# Shaping a minibinder against hydrogenase-4 component A

A leucine on a short helix, close to two cysteine-bearing loops, marks the site on our target, hydrogenase-4 component A from Escherichia coli. The starting design, a 64-residue minibinder, meets this patch with three helices. None of these binders has been made or tested, and every structure and binding effect is a prediction.

Target sequence: MNRFVVAEPLWCTGCNTCLAACSDVHKTQGLQQHPRLALAKTSTITAPVVCHHCEEAPCLQVCPVNAISQRDDAIQLNESLCIGCKLCAVVCPFGAISASGSRPVNAHAQYVFQAEGSLKDGEENAPTQHALLRWEPGVQTVAVKCDLCDFLPEGPACVRACPNQALRLITGDSLQRQMKEKQRLAASWFANGGEDPLSLTQEQR

Starting binder sequence: HDRYLRSRILRRFSNYENPYQRRAIRAQAREYGLDRLYDLDDPDDYRRAARILADKFYYDYRHR

The two are predicted to dock like this:
Amino acid sequence: MNRFVVAEPLWCTGCNTCLAACSDVHKTQGLQQHPRLALAKTSTITAPVVCHHCEEAPCLQVCPVNAISQRDDAIQLNESLCIGCKLCAVVCPFGAISASGSRPVNAHAQYVFQAEGSLKDGEENAPTQHALLRWEPGVQTVAVKCDLCDFLPEGPACVRACPNQALRLITGDSLQRQMKEKQRLAASWFANGGEDPLSLTQEQR
Amino acid sequence: HDRYLRSRILRRFSNYENPYQRRAIRAQAREYGLDRLYDLDDPDDYRRAARILADKFYYDYRHR
């Protein structure tokens, strides 16, 4: 089971501390400093949205250059392989992949598309700029997503930095342990005449 | 030296059988106005739009 960070919206105050922490540790590591999570705001709640490292990841399936792969129970992105096509951002069901970058050098004069008629005749691909495709050459885009701060032995910076502890790292082992503990407590209900195990336990903050 | 990069991008973008690929490519094609030239629900027109997008992103990558 893949690892991922989850947010509790009831504890989030919208302070942006997690975004700043994410940017800072990645900048210090020499990686893209754009935050790898986003603060979603509705009329009633605010919560960070983070990549869920999906088991059947749509972003992995659409990446044409295999920059996205499954490693160490996570979905990881190799930014150096990214060609900036934004397909992963389009298909992410959580909007957790950012497609941001800087203006490309020398893109304007060399940025043309081949005309449709030329393509149909089997001619060599040459860039041409079609009249209906007159857009500014985009900024160079590099996809940015959560990597669980795997370069940090102490774990994800967003989890550690949240002043209200609204973020938690979920692992396969942690979920399996929680399920086994609930099963063990449920079995003890039969021995105790059905006493609710949750009334016997109080979690500390 | 990656002499297969352009063709790899084109093959992946042209994969009409993958529903995630179709959705992603249609969205990018609409962003660039290719839906004014091509019927993105027609497989042949889809592949023409996908080729244009593949050429665009390949050339952007070469100039990074």

Each round applies script-chosen mutations to the incumbent, the best binder so far. Mutated positions always belong to the binder.

## Round 1: Y32L/R64Q

If Y32L/R64Q is the only difference from the starting design, does binding stay the same?

Result: No, it is predicted to decrease. Binder Y32, on helix 2, originally grazes target L132 and L133, and the terminal R64 grazes target Q140. The mutant cannot be placed reliably, so its contacts offer no explanation. The starting design stays.

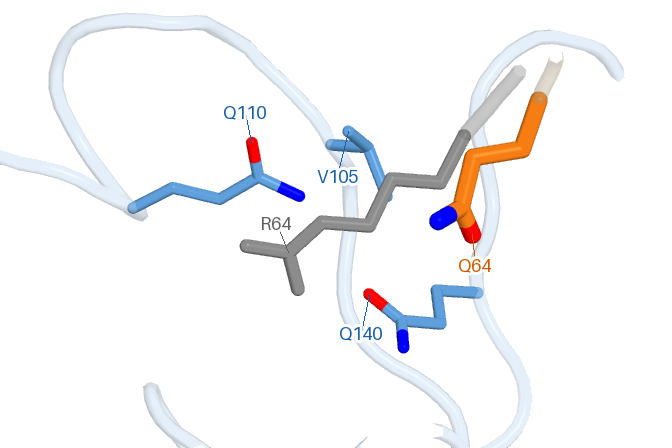
R64Q near target V105, Q110 and Q140, with the old side chain gray, the new one orange and target residues blue. Throughout, dashed lines are the polar contacts of just the one model drawn; the text follows the consensus of the predictions, so the two can differ.

## Round 2: R6D/Q28I/Y32M

With R6D/Q28I/Y32M, is binding tightened or loosened?

Result: Probably loosened, going by the prediction. Binder R6 has no stable partner and Y32 only glancing ones, but Q28 hydrogen-bonds to the backbone of target C85 and rests against target L87. An isoleucine side chain cannot make that bond, a possible cost, though the new pose is uncertain. All three mutations are dropped.

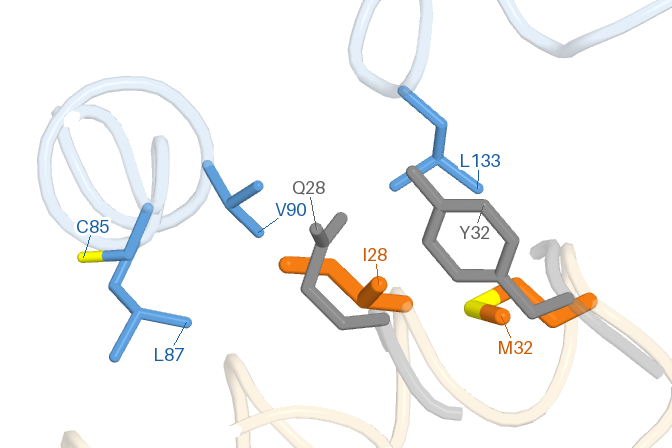
Q28I and Y32M with target C85, L87, V90 and L133.

## Round 3: I9Y/K56I

Does I9Y/K56I improve binding?

Result: No, it makes predicted binding worse. Binder I9, on helix 1, nestles among target P64, V65 and I83, while K56, on helix 3, lies against target W135. Tyrosine may be too large for the first spot, but with paired mutations and no dependable pose, that is a guess. The incumbent stands.

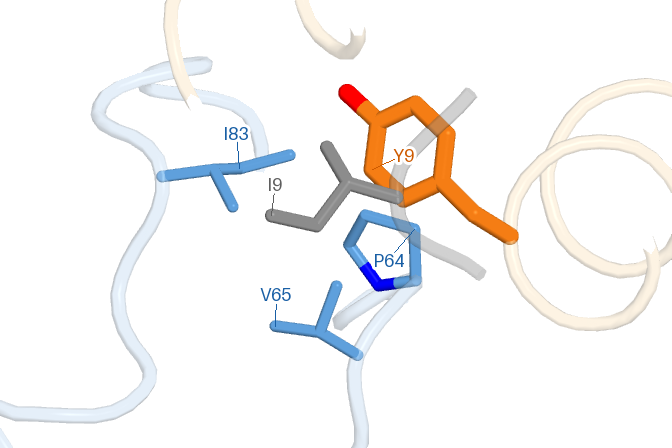
I9Y with target P64, V65 and I83.

## Round 4: Y20L/D55H/K56Y

What should we expect from Y20L/D55H/K56Y?

Result: Expect weaker binding. Binder Y20, on helix 2, covers target P58 and Q61, D55 has no lasting contact, and K56 meets target W135. The mutant's placement is too uncertain to show which replacement hurts, and none is kept.

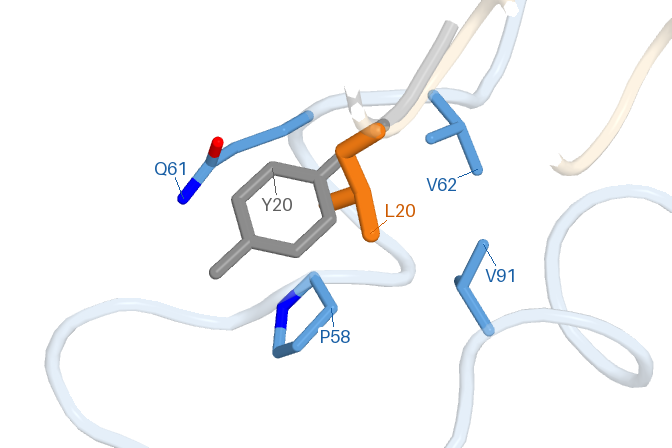
Y20L with target P58, Q61, V62 and V91.

## Round 5: R12K

Does R12K make the binder stickier?

Result: No, it is modelled as about equally sticky. On helix 1, arginine hydrogen-bonds to target N66 and the backbone of target Q61 and C63. Lysine keeps the Q61 bond and lies along target V62, C63 and P64. A new salt bridge between binder E31 and target K86 may help offset the lost bonds. The incumbent keeps R12.

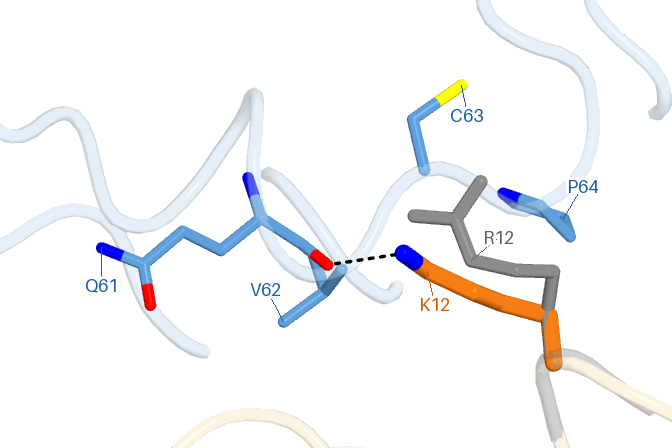
R12K with target Q61, V62, C63 and P64.

## Round 6: K56A

If K56A is the only change, does binding stay the same?

Result: No, it is predicted to increase. Alanine still touches target W135, and the binder shifts so that its Y59 meets target Y111. Lysine's length or positive charge may be a burden where a methyl group can supply the contact. This design becomes the incumbent.

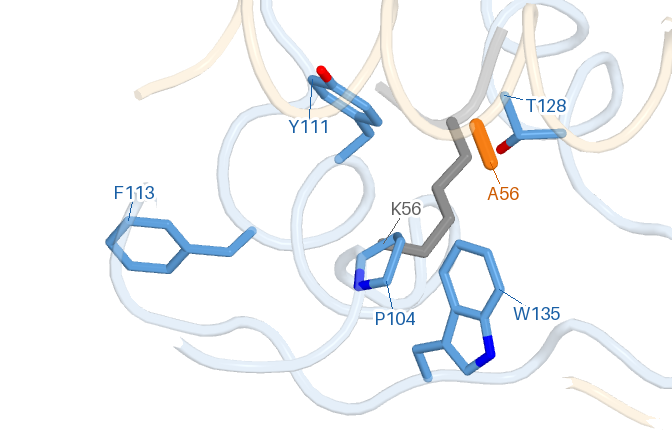
K56A with target Y111, F113 and W135.

## Round 7: F13L/D60N

With F13L/D60N, is binding tightened or loosened?

Result: Seemingly neither, in the model. Binder F13, on helix 1, sits against target P64, C85 and L87, whereas leucine only brushes P64 and L87. On helix 3, D60N trades faint contacts with target Y111 and Q140 for a hydrogen bond to the backbone of target L132. Loss and gain may cancel. Neither mutation is kept.

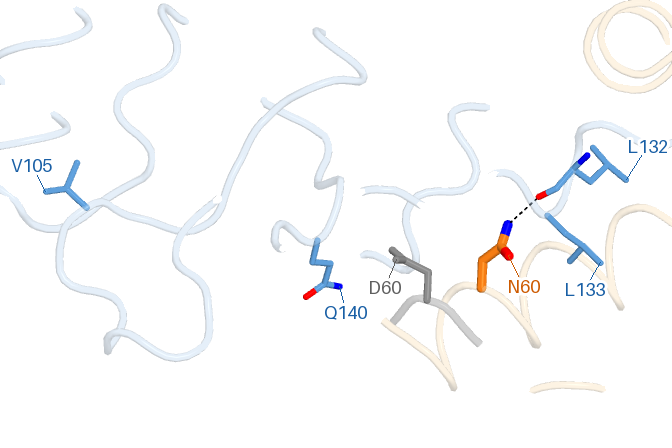
D60N with target V105, L132, L133 and Q140.

## Round 8: Y32L

Does Y32L alone improve binding?

Result: No, computed binding is worse. In this incumbent, binder Y32 leans on target W135. Leucine meets target H130 and L133 instead, and the shifted binder loses the contact between its Y59 and target Y111. The aromatic ring may help hold a better orientation. Y32 stays.

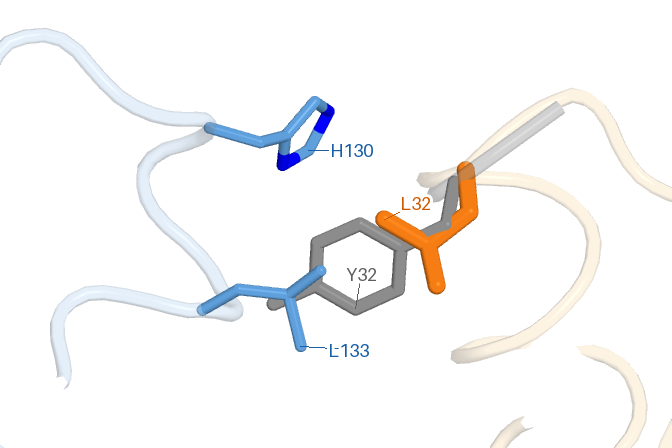
Y32L with target H130 and L133.

## Round 9: R12K/Q21I/R23Y

What should we expect from R12K/Q21I/R23Y?

Result: Expect stronger binding. Binder K12 again keeps the backbone bond to target Q61. On helix 2, I21 replaces a polar side chain against target V62, and Y23 settles onto target V90, which arginine only skims. Binder Q28 loses touch with target L87.

Since R12K alone is neutral in an earlier background, the better hydrophobic match to these valines is a plausible cause, though no single mutation can be credited. All three enter the incumbent.

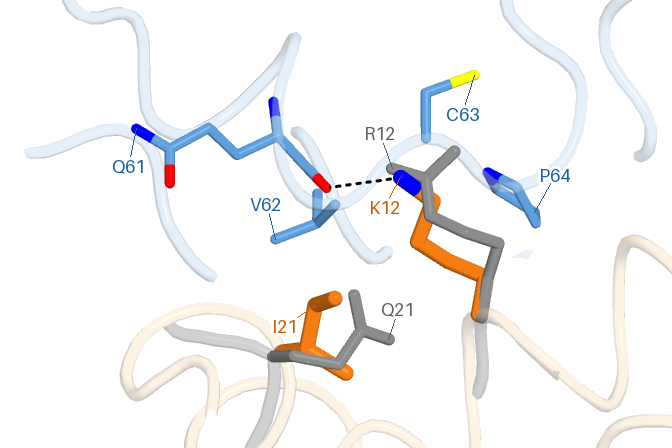
R12K and Q21I with target Q61, V62, C63 and P64.

## Round 10: I25L

Does I25L make the binder stickier?

Result: No, predicted stickiness is about equal. Isoleucine on helix 2 presses against target L87, which leucine hardly reaches. The pose adjusts, bringing binder A27 onto target V90 and binder Q28 onto target K86, perhaps in compensation. I25 stays.

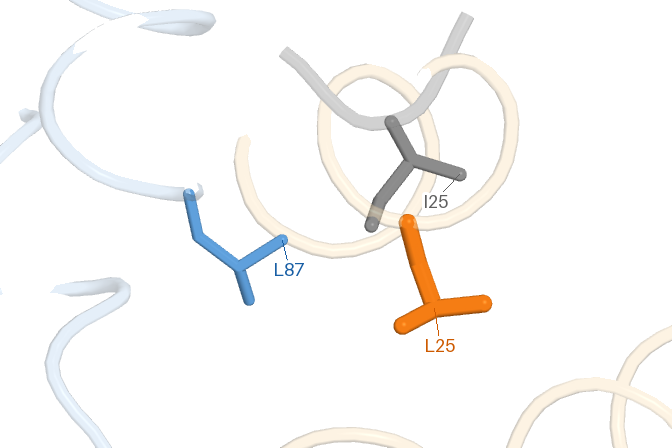
I25L with target L87.

## Round 11: R36Q

If R36Q is the only difference from the incumbent, does binding stay the same?

Result: No, it is predicted to decrease. Neither side chain at this loop position holds a target contact, so any effect appears indirect. The binder moves, its Y23 and A24 leave target V90, and its Q28 loses the backbone bond to target C85. The contacts do not explain why it moves. R36 stays.

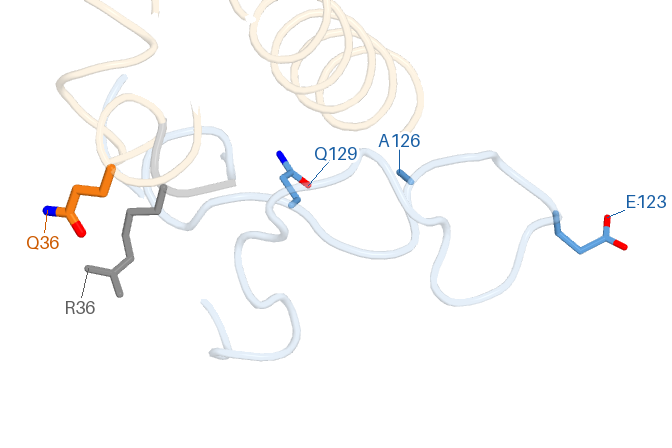
R36Q with target E123, A126 and Q129.

## Round 12: R8M/R36L

With R8M/R36L, is binding tightened or loosened?

Result: Neither, by the look of the prediction. On helix 1, R8 skims target P64, and methionine is similarly peripheral beside target P64, V65 and N66. Binder position 36 still lacks a steady partner, and the outcome suggests arginine is not essential there. The incumbent is unchanged.

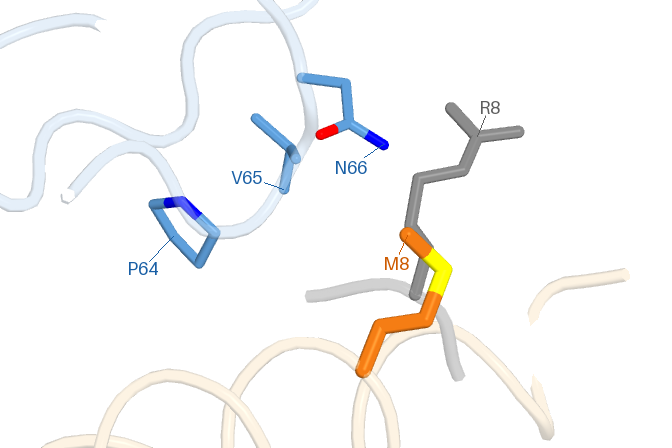
R8M with target P64, V65 and N66.

## Round 13: N18Q

Does N18Q improve binding?

Result: No, it is predicted to be roughly neutral. Either amide in this binder loop hydrogen-bonds to target Q61. The shifted pose also lets binder R6 bond to the backbone of target L119, K120 and D121, with no evident benefit. N18 stays.

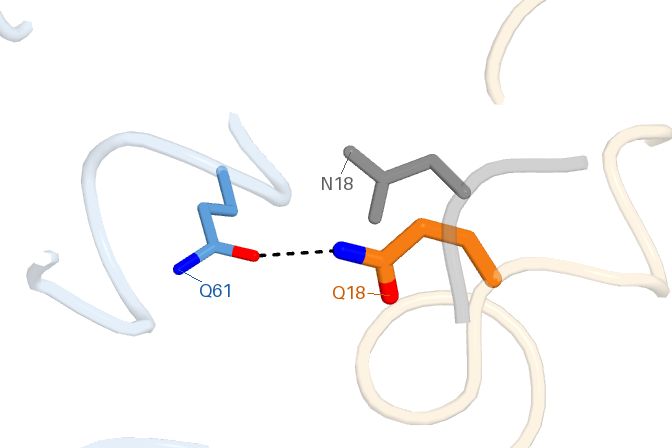
N18Q with target Q61.

## Round 14: I21Y/A56W

What should we expect from I21Y/A56W?

Result: Expect weaker binding. Binder Y21 retains isoleucine's contact with target V62, reaches target L87 and bonds to the backbone of target V62 and C63. Binder W56 meets target L132 and L133 in place of W135. Meanwhile, binder I9 leaves target P64, and binder K12 and N18 lose their bonds to target Q61. The added bulk may push the interface out of register. Both mutations are dropped.

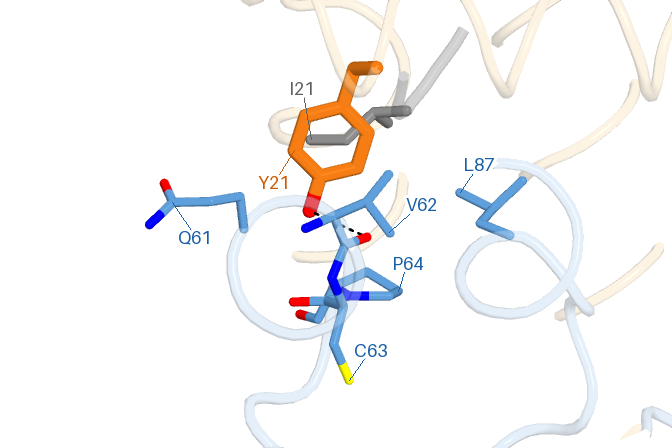
I21Y with target Q61, V62, C63, P64 and L87.

## Round 15: F13L/R64Q

Does F13L/R64Q make the binder stickier?

Result: No, it is about equally sticky in the model. Binder L13 again makes only slight contact where phenylalanine fits closely. At the binder's tail, Q64 exchanges arginine's backbone bond to target C82 for hydrogen bonds to target R103 and Q140. These may mask a cost at position 13. The incumbent stands.

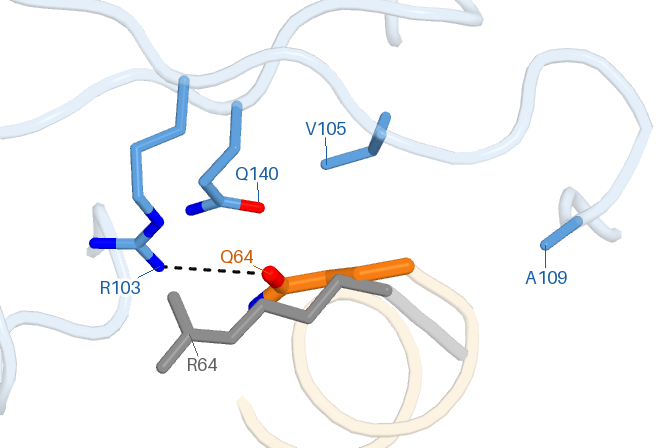
R64Q with target R103, V105, A109 and Q140.

## Round 16: R64D

If R64D is the only change, does binding stay the same?

Result: Yes, predicted binding is about the same. Aspartate gives up the backbone bond to target C82, forms a salt bridge with target R103 and touches target V105. The binder's end seems able to find partners with either charge. R64 stays.

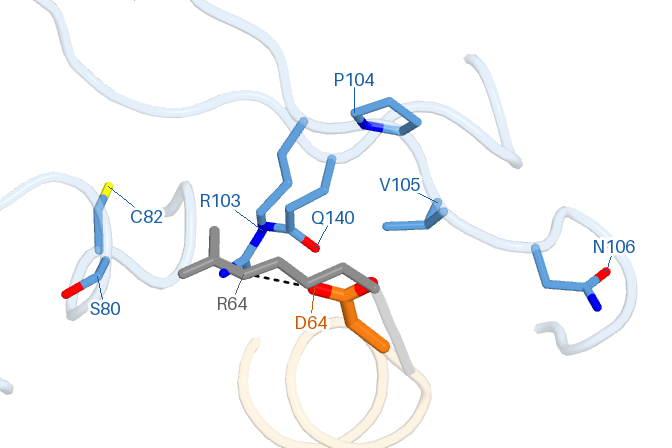
R64D with target C82, R103, V105 and Q140.

## Round 17: A56E

With A56E, is binding tightened or loosened?

Result: Tightened, according to the prediction. Alanine touches target W135, whereas glutamate has no consistent partner, so direct contacts do not explain the gain. The pose shifts and restores binder Q28 against target L87, which may contribute. The progression from lysine to alanine to glutamate also hints at a longer-range charge preference. E56 joins the incumbent.

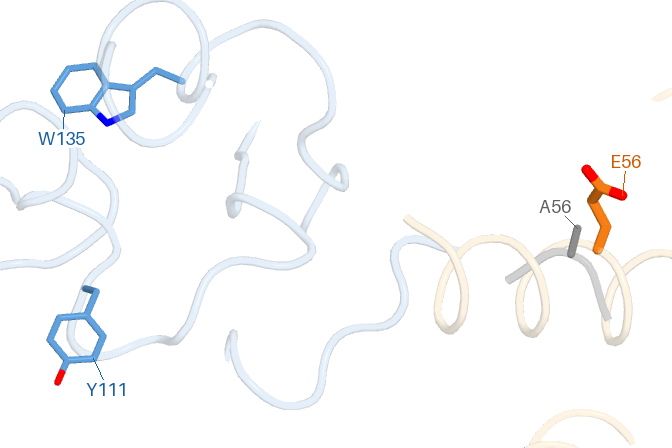
A56E with target Y111 and W135.

## Round 18: A27V/Q28M

Does A27V/Q28M improve binding?

Result: Yes, slightly, in the prediction. On helix 2, V27 rests on target V90, which alanine scarcely reaches. M28 gives up glutamine's backbone bond to target C85 but stretches across target K86, L87 and V90. The pair's broader nonpolar contact seems to narrowly outweigh the lost bond. Both mutations are kept.

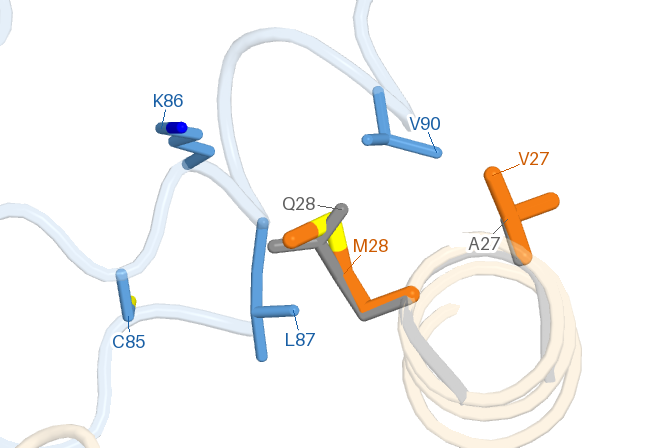
A27V and Q28M with target C85, K86, L87 and V90.

## The design with R12K/Q21I/R23Y/A27V/Q28M/K56E

This last incumbent is the best overall. Its interface is modelled with confidence, and it is predicted to bind far better than the starting design.

Final binder sequence: HDRYLRSRILRKFSNYENPYIRYAIRVMAREYGLDRLYDLDDPDDYRRAARILADEFYYDYRHR

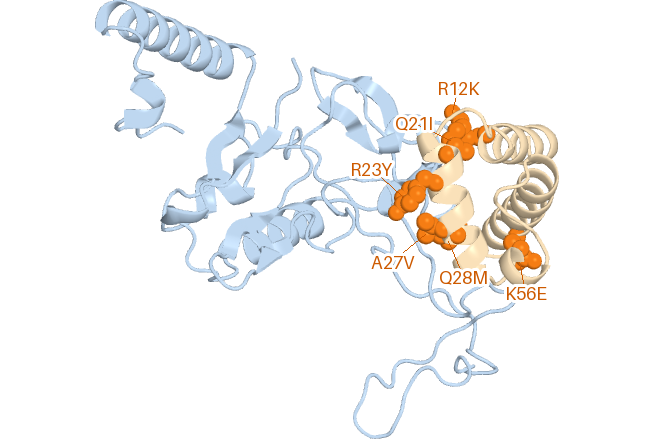
The whole final complex, with the target pale blue, the binder pale orange and side chains that differ from the start as orange spheres.

## What does this target want from a binder?

The predictions favor a largely hydrophobic helix 2 covering target V62, L87 and V90. Binder I21 meets the first, I25 the second, and Y23 and V27 the third, while the small A24 and flexible M28 each bridge target L87 and V90. Binder Y20 adds an aromatic ring against target P58, Q61 and V91. The gains on this helix come from grouped mutations, so individual shares are unknown.

Around that core, the favored design covers the target's loops with nonpolar and aromatic side chains: binder I9 and F13 at target P64, binder F13 and F57 at target C85, and binder I9 and Y61 at target I83. Binder positions 12 and 18 supply hydrogen bonds to target Q61, with lysine or arginine serving at the first and either amide at the second. Position 56 does best with glutamate, followed by alanine, while position 64 tolerates either charge.

The predictions argue against Y32L and R36Q and, less certainly because other mutations accompany them, against large aromatics at binder positions 9, 21 and 56. Extra hydrogen bonds or salt bridges at the rim bring no dependable gain in predicted binding.